Editing a nanobody against an XRE family transcriptional regulator

The target, an XRE family transcriptional regulator or one domain of it: MDSASELRERVKTMRRSAMAAALRNINLHVFKSKASAKQLSEYVADRLEVEPIEVRLWLIGEGVPESHVAGLLAVLNENSVWARHQLLPSERLAKAYEEDLYA

The starting nanobody: QVQLVESGGGSVQAGGSLRLSCAASGVTSSFVIMGWFRQAPGKQREFVAAISESGSYTYYADSVKGRFTITRDNAKNTMYLQMDSLKPEDTAVYYCNAIDDDYDISGDNYWGQGTQVTVSS

Modelled complex:
Amino acid sequence: MDSASELRERVKTMRRSAMAAALRNINLHVFKSKASAKQLSEYVADRLEVEPIEVRLWLIGEGVPESHVAGLLAVLNENSVWARHQLLPSERLAKAYEEDLYA
Amino acid sequence: QVQLVESGGGSVQAGGSLRLSCAASGVTSSFVIMGWFRQAPGKQREFVAAISESGSYTYYADSVKGRFTITRDNAKNTMYLQMDSLKPEDTAVYYCNAIDDDYDISGDNYWGQGTQVTVSS
């Protein structure tokens, strides 16, 4: 419970942070870092055919849902190079990735 | 300046209920999203629930779905978390969180100082 539960929560935090990083990346490349969170949410929502508030809730919640990962990657990869694991790290990948940063 | 103040925490037996409040003050017209996070000692902060400005969209962590209900009263700038069927696993400090339209994606959200919830078996 303790170690496995902590890893699961860390993964959710990483997914939330990855969603924020994705929006910052879009802001940089599409809006020259001048868009508001509202504008970014609207931009992504239009492309993913969801409501803008859902995108905002992903930022506070647990990141991009699995059903929308491919769509978000398509948006990101118009101007960048992103892989699925950067948006949805697994427990195993999250542990390995963290260890590499501090090794 | 915007301030968020939680209240309503306390100790209850498992199966009991508590209602948390988060009152917002400061110069802002409305928050686009308000939500609750919780953190037990030595653990990562965990998302609990969030609610949109209109109240039309709510989102709950799986661990609390069906037991917790988030609401808000925009006239009072206050958000509530009704917690029913409480379990010892719900023991944590509960933090409210809010985002307004001026929030920069790279900037900080607004956070409260937290209120303790303790559930005894």

The site is mostly helical. The nanobody's CDR1 and CDR2 loops meet the target's Ile53 to Gly61, CDR3 reaches as far as target Leu23 and Arg24, and the framework lies against target Glu6, Glu9 and Arg10. Numbering runs sequentially along each chain, and edited residues are always the binder's. Every structure and effect on binding here comes from computation, not experiment.

What does alanine do in place of Ser52, a CDR2 residue resting against target Ile53? Predicted binding is about the same, and the starting design stays. Alanine keeps the contact, suggesting that the serine hydroxyl adds little.

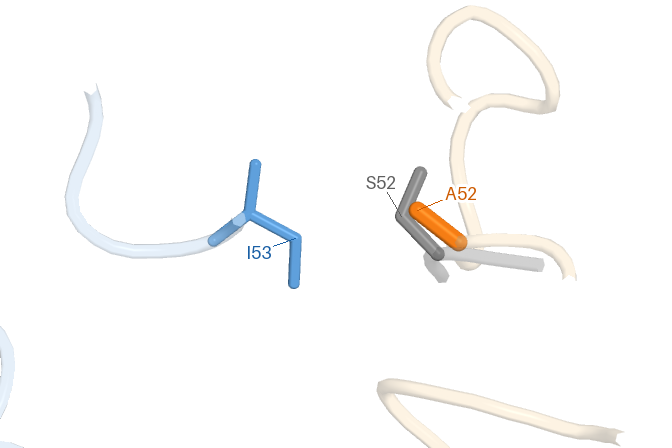
Alanine in place of Ser52 beside target Ile53, with the old side chain gray, the new one orange and target residues blue. Only one of the repeated predictions is pictured each time, with dashes for its possible hydrogen bonds; the text counts only contacts that most of the models share.

How does glutamate fare in place of Ile99, which lies against target Ile60 from CDR3? The predicted effect is neutral, and the edit is not kept. Glu99 forms a salt bridge with target Arg56 while binder Asp101 loses its own, so one charge pair may simply replace another.

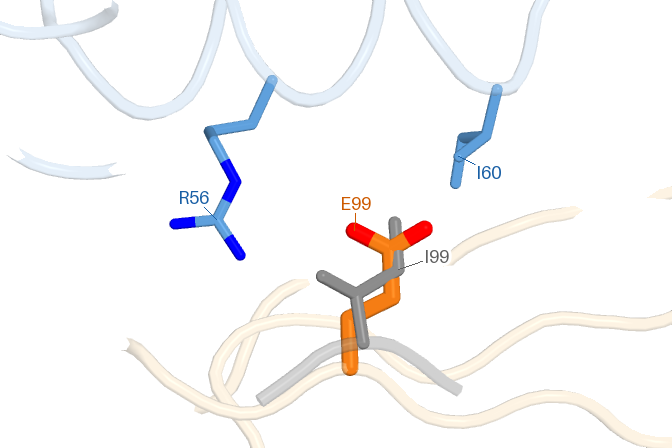
Glutamate in place of Ile99, with target Arg56 and Ile60.

What about leucine in place of Tyr59, whose ring in CDR2 sits on target Gly61? This is predicted to bind better and becomes the running best. Leucine only grazes target Leu57 and Gly61, so new packing does not explain the gain; the ring may have been an awkward fit.

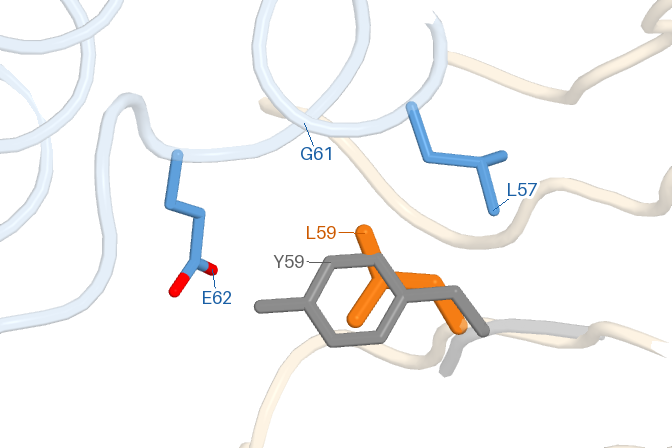
Leucine in place of Tyr59, with target Leu57, Gly61 and Glu62.

What happens with phenylalanine in place of Ile33, threonine in place of Ser52, glutamine in place of Tyr57 and leucine in place of Ile99? The old residues together cover target Glu51, Ile53, Glu54, Arg56, Leu57 and Ile60. The modelled interface deteriorates sharply, and the set is dropped. No reliable pose emerges, so crowding of this largely hydrophobic patch is only a guess, and no single edit can be blamed.

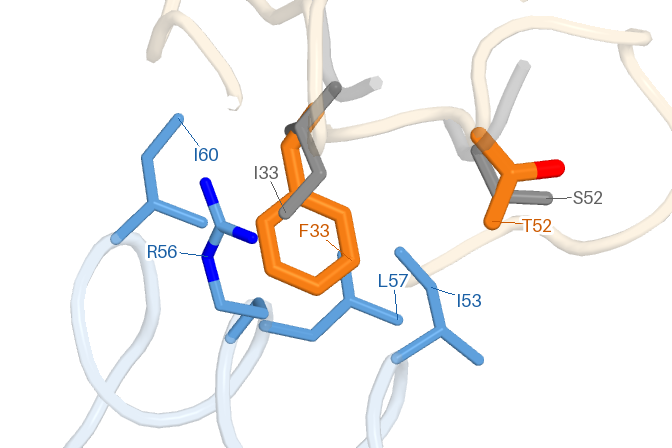
Phenylalanine in place of Ile33 and threonine in place of Ser52, laid onto the earlier pose, with target Ile53, Arg56, Leu57 and Ile60.

The next round puts glutamate in place of Ile33, methionine in place of Asn97, glutamate in place of Asp100 and tryptophan in place of Ser106; what follows? Ile33 in CDR1 spans target Ile53, Arg56, Leu57 and Ile60, while the CDR3 residues brush target Ile60, Arg56 and Arg24, respectively. The set is predicted to diminish binding and is discarded. Glu33 pairs with target Arg56, and Met97 and Trp106 add packing, but the pose shifts. Losing position 33's hold on target Leu57 and Ile60 may contribute.

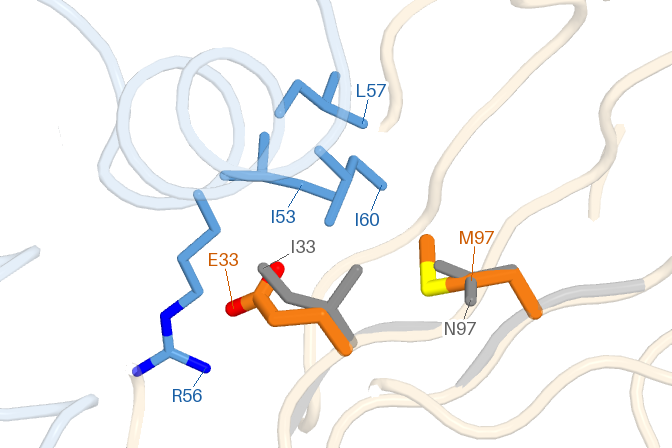
Glutamate in place of Ile33 and methionine in place of Asn97, the old binder laid onto the new pose, with target Ile53, Arg56, Leu57 and Ile60.

How do isoleucine in place of Val32 and glutamate in place of Ser106 fare together? The CDR1 valine skims target Ile53 and Arg56, and the serine skims target Arg24. The modelled interface improves, and both edits join the running best. The longer Ile32 settles against both its neighbours, and Glu106 forms a salt bridge with target Arg24. Either could account for the gain.

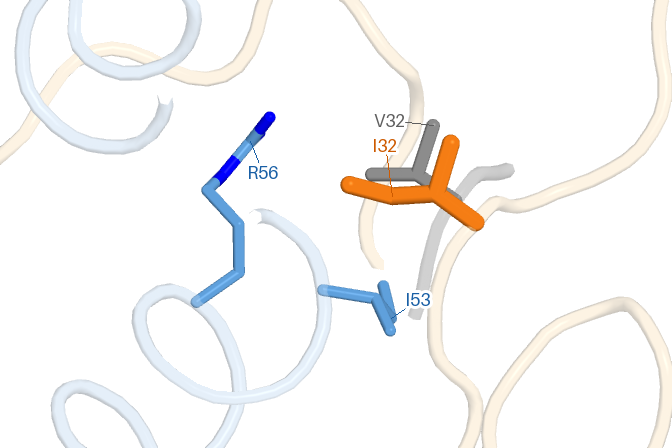
Isoleucine in place of Val32, with target Ile53 and Arg56.

What comes of leucine in place of Ser52, next to target Ile53? The variant is predicted to bind far worse and is set aside. It finds no dependable pose. Since alanine was tolerated, the likely problem is too little room.

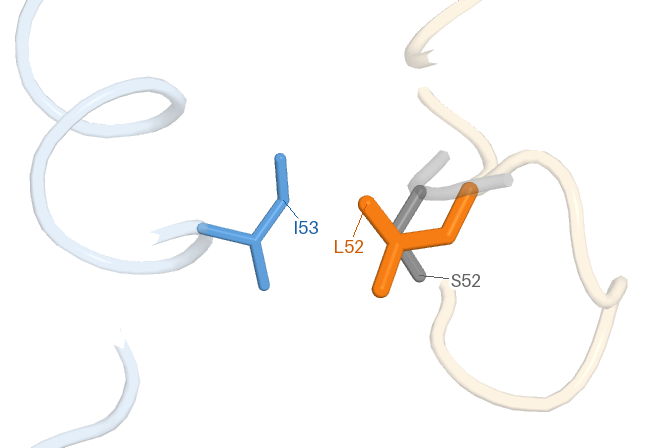
Leucine in place of Ser52, with target Ile53.

And glutamate in place of Leu59, which lightly touches target Leu57 and Gly61? The predicted effect is strongly negative, so leucine stays. The model cannot place this binder with confidence. A negative charge plausibly sits poorly beside the target's leucine and its nearby Glu62.

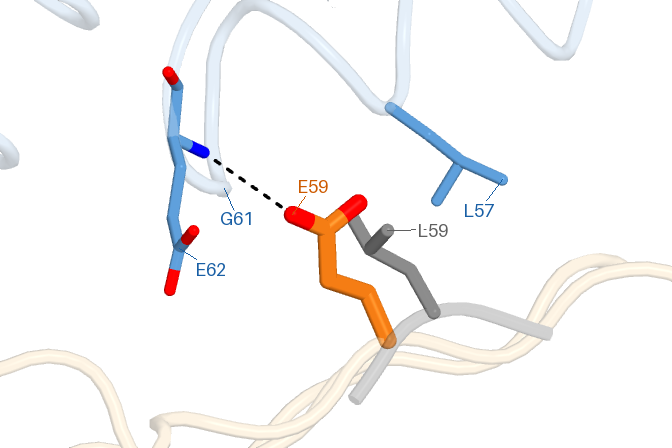
Glutamate in place of Leu59, with target Leu57, Gly61 and Glu62.

What does tryptophan do in place of Ile32, which nestles against target Ile53 and Arg56? It is predicted to diminish binding greatly and is not kept. The pose shifts, the ring lands on target Ala37, Lys38 and Ser41, and binder Ile33 loses target Leu57 and Ile60. The bulk appears to push CDR1 off that hydrophobic surface.

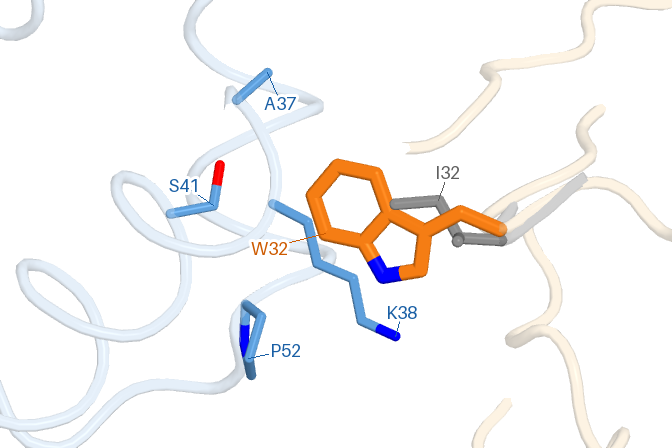
Tryptophan in place of Ile32, the old binder laid onto the new pose, with target Ala37, Lys38, Ser41 and Pro52.

What of threonine in place of Ser52 together with leucine in place of Ile105? The serine touches target Ile53, and the CDR3 isoleucine meets target Leu23, Arg24 and Ala37. The pair is predicted to bind worse, leaving the running best unchanged. Thr52 additionally reaches target Leu57, and Leu105 reaches target Leu59, so these contacts do not explain the loss. Threonine may be too large for its spot.

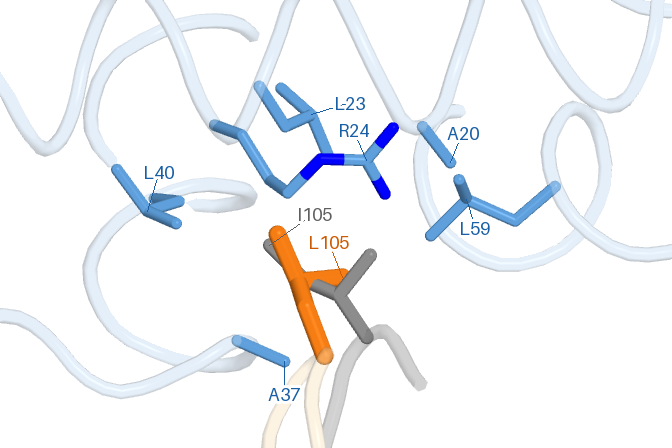
Leucine in place of Ile105, with target Ala20, Leu23, Arg24, Ala37, Leu40 and Leu59.

What results from glycine in place of Ser52, arginine in place of Ser56, arginine in place of Tyr57 and serine in place of Glu106? Ser52 touches target Ile53, Ser56 has no lasting partner, Tyr57 lies along target Glu51, Ile53 and Glu54, and Glu106 pairs with target Arg24. The set is predicted to boost binding, and all of it is carried forward. Arg57 lies over target Ile53 and Leu57 and forms a salt bridge with target Glu54. Gly52 and Ser106 make only faint contact, and the binder's Arg56 makes none that lasts. Positive charge near the target's glutamates may help, though the credit belongs to the group.

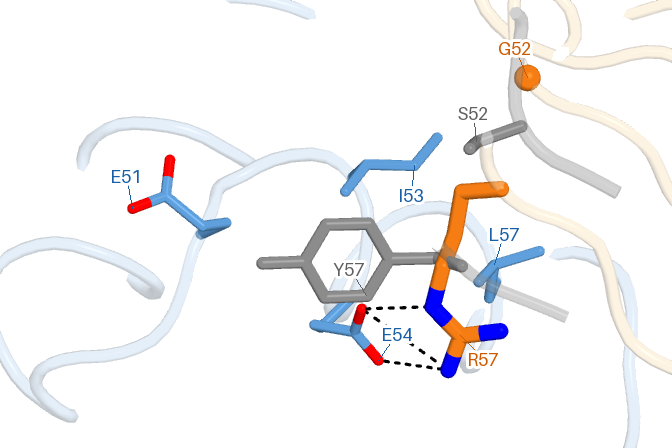
Arginine in place of Tyr57 and glycine in place of Ser52, with target Glu51, Ile53, Glu54 and Leu57.

How does tyrosine do in place of Ile105, now among target Ala20, Leu23, Arg24, Ala37, Leu40 and Leu59? Predicted binding hardly changes, and isoleucine stays. Tyrosine keeps those neighbours and adds a backbone hydrogen bond to target Arg24. The spot seems to have room for a ring without rewarding it.

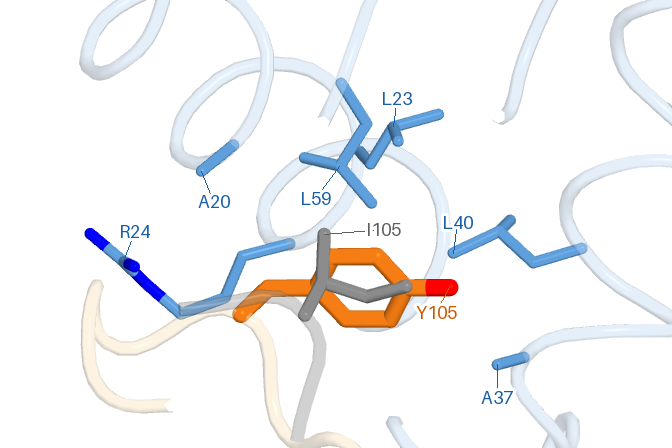
Tyrosine in place of Ile105, with target Ala20, Leu23, Arg24, Ala37, Leu40 and Leu59.

What happens with tyrosine back in place of Leu59, which now rests on target Leu57? The modelled interface deteriorates severely, and leucine is retained. Tyrosine also touches target Leu57, but the framework's Phe47 loses target Ile60. The ring may disturb neighbouring packing, consistent with the earlier preference for leucine.

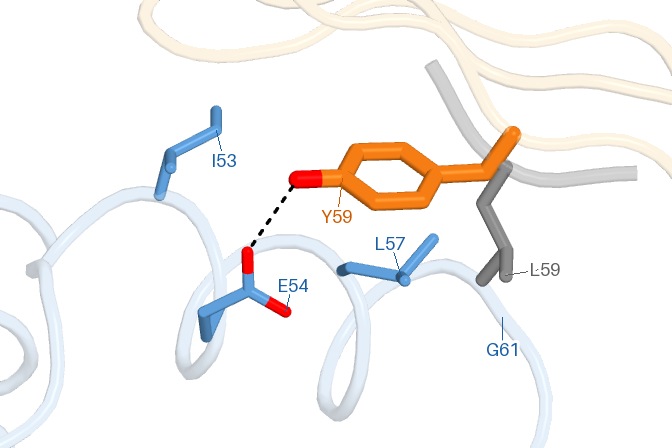
Tyrosine in place of Leu59, with target Ile53, Glu54, Leu57 and Gly61.

What about proline in place of Ile32, tyrosine in place of Arg57, proline in place of Ile99 and glutamate in place of Asp104? Ile32 touches target Ala37 and Arg56, Arg57 pairs with target Glu54, Ile99 meets target Leu59, and Asp104 has no regular partner. The predicted effect is negative, and none is kept. The salt bridge disappears, Pro32 makes only glancing contact, and binder Asp101 loses its hydrogen bond to target Ser36. Any of these could contribute.

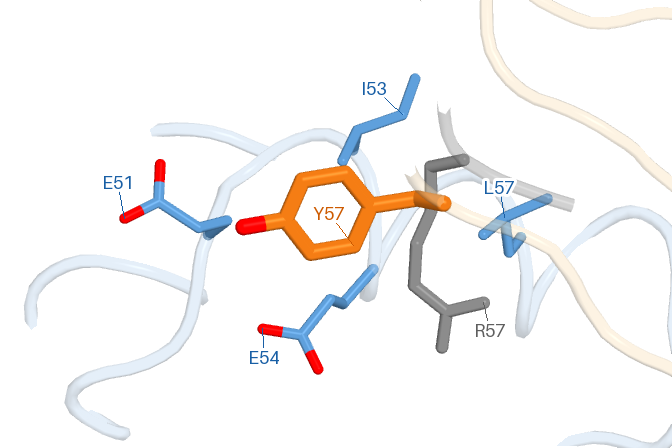
Tyrosine in place of Arg57, with target Glu51, Ile53, Glu54 and Leu57.

What does valine alone do in place of Ile32, between target Ala37 and Arg56? It is predicted to bind worse, so isoleucine remains. Valine keeps target Arg56 but no longer reaches Ala37, and binder Asp101 again loses target Ser36. Isoleucine seems to supply useful reach without tryptophan's bulk.

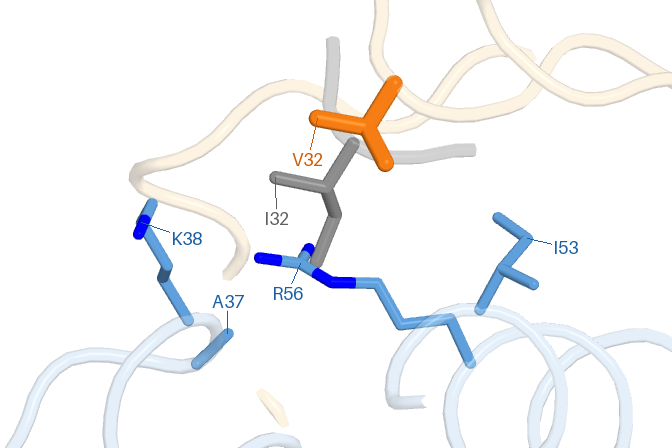
Valine in place of Ile32, with target Ala37, Lys38, Ile53 and Arg56.

And leucine alone in place of Ile105, which contacts target Ala20, Leu23, Arg24, Ala37, Leu40 and Leu59? The predicted effect is positive, making this the running best. Leucine packs against target Leu23, Arg24 and Leu59, its backbone hydrogen-bonds to Arg24, and binder Ile99 regains target Ile60. Tyrosine made that bond without benefit, so shape is the likelier reason. The earlier loss with Leu105 may reflect Thr52 or the different background.

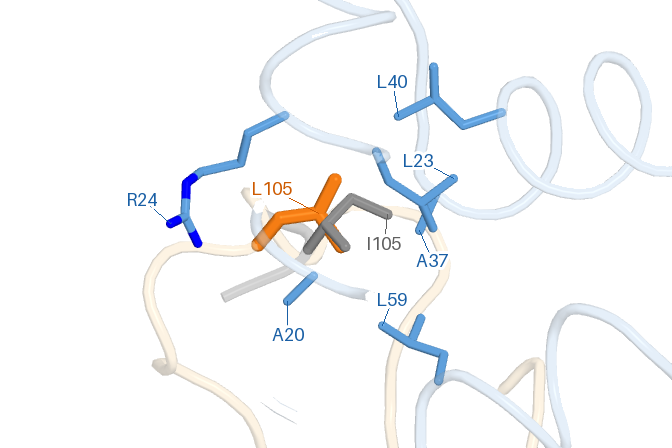
Leucine in place of Ile105, with target Ala20, Leu23, Arg24, Ala37, Leu40 and Leu59.

What comes of tyrosine in place of Ala50 and tyrosine in place of Ile99? Both old residues touch target Ile60, and Ile99 also meets target Leu59. The pair is predicted to bind much worse and is dropped. No trustworthy pose is found; the rings may overfill the space around target Ile60, though neither was tried alone.

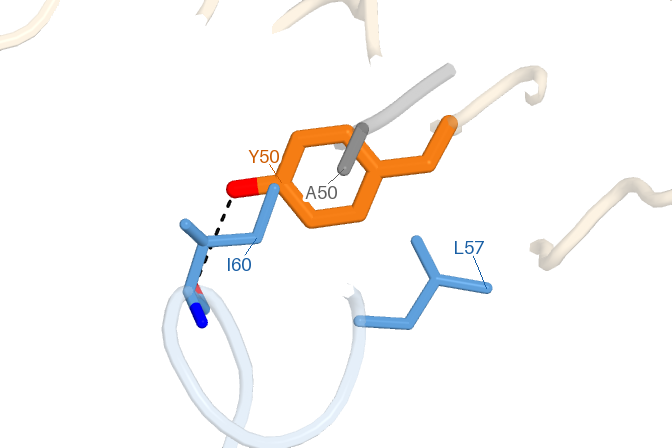
Tyrosine in place of Ala50, with target Leu57 and Ile60.

The best design overall differs from the start by Ile32, Gly52, Arg56, Arg57, Leu59 and Leu105. It is predicted to bind far better, with a confidently modelled interface.

Its sequence: QVQLVESGGGSVQAGGSLRLSCAASGVTSSFIIMGWFRQAPGKQREFVAAIGESGRRTLYADSVKGRFTITRDNAKNTMYLQMDSLKPEDTAVYYCNAIDDDYDLSGDNYWGQGTQVTVSS

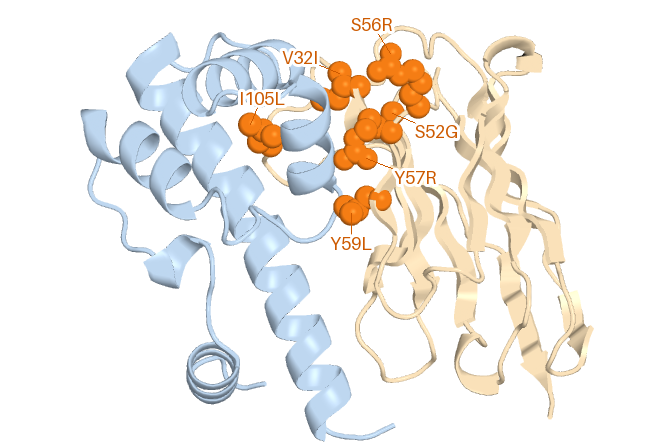
The final complex, target pale blue and binder pale orange, with side chains that differ from the start as orange spheres.

The predictions favor close hydrophobic packing around target Leu57, Leu59 and Ile60, supplied by the binder's Ile33, Phe37, Phe47, Ala50 and Ile99. They favor medium aliphatic side chains at binder positions 32, 59 and 105: isoleucine between target Ala37 and Arg56, leucine on target Leu57, and leucine by target Leu23 and Arg24. At the edges, binder Arg57 pairs with target Glu54 and binder Asp101 hydrogen-bonds along target Ser36 to Lys38, though neither was edited alone.

They also favor keeping binder position 52 small, as glycine, alanine or serine, and avoiding tryptophan at 32, tyrosine or glutamate at 59, and paired tyrosines at 50 and 99. In these models, an added salt bridge or extra contact is no guarantee of better binding.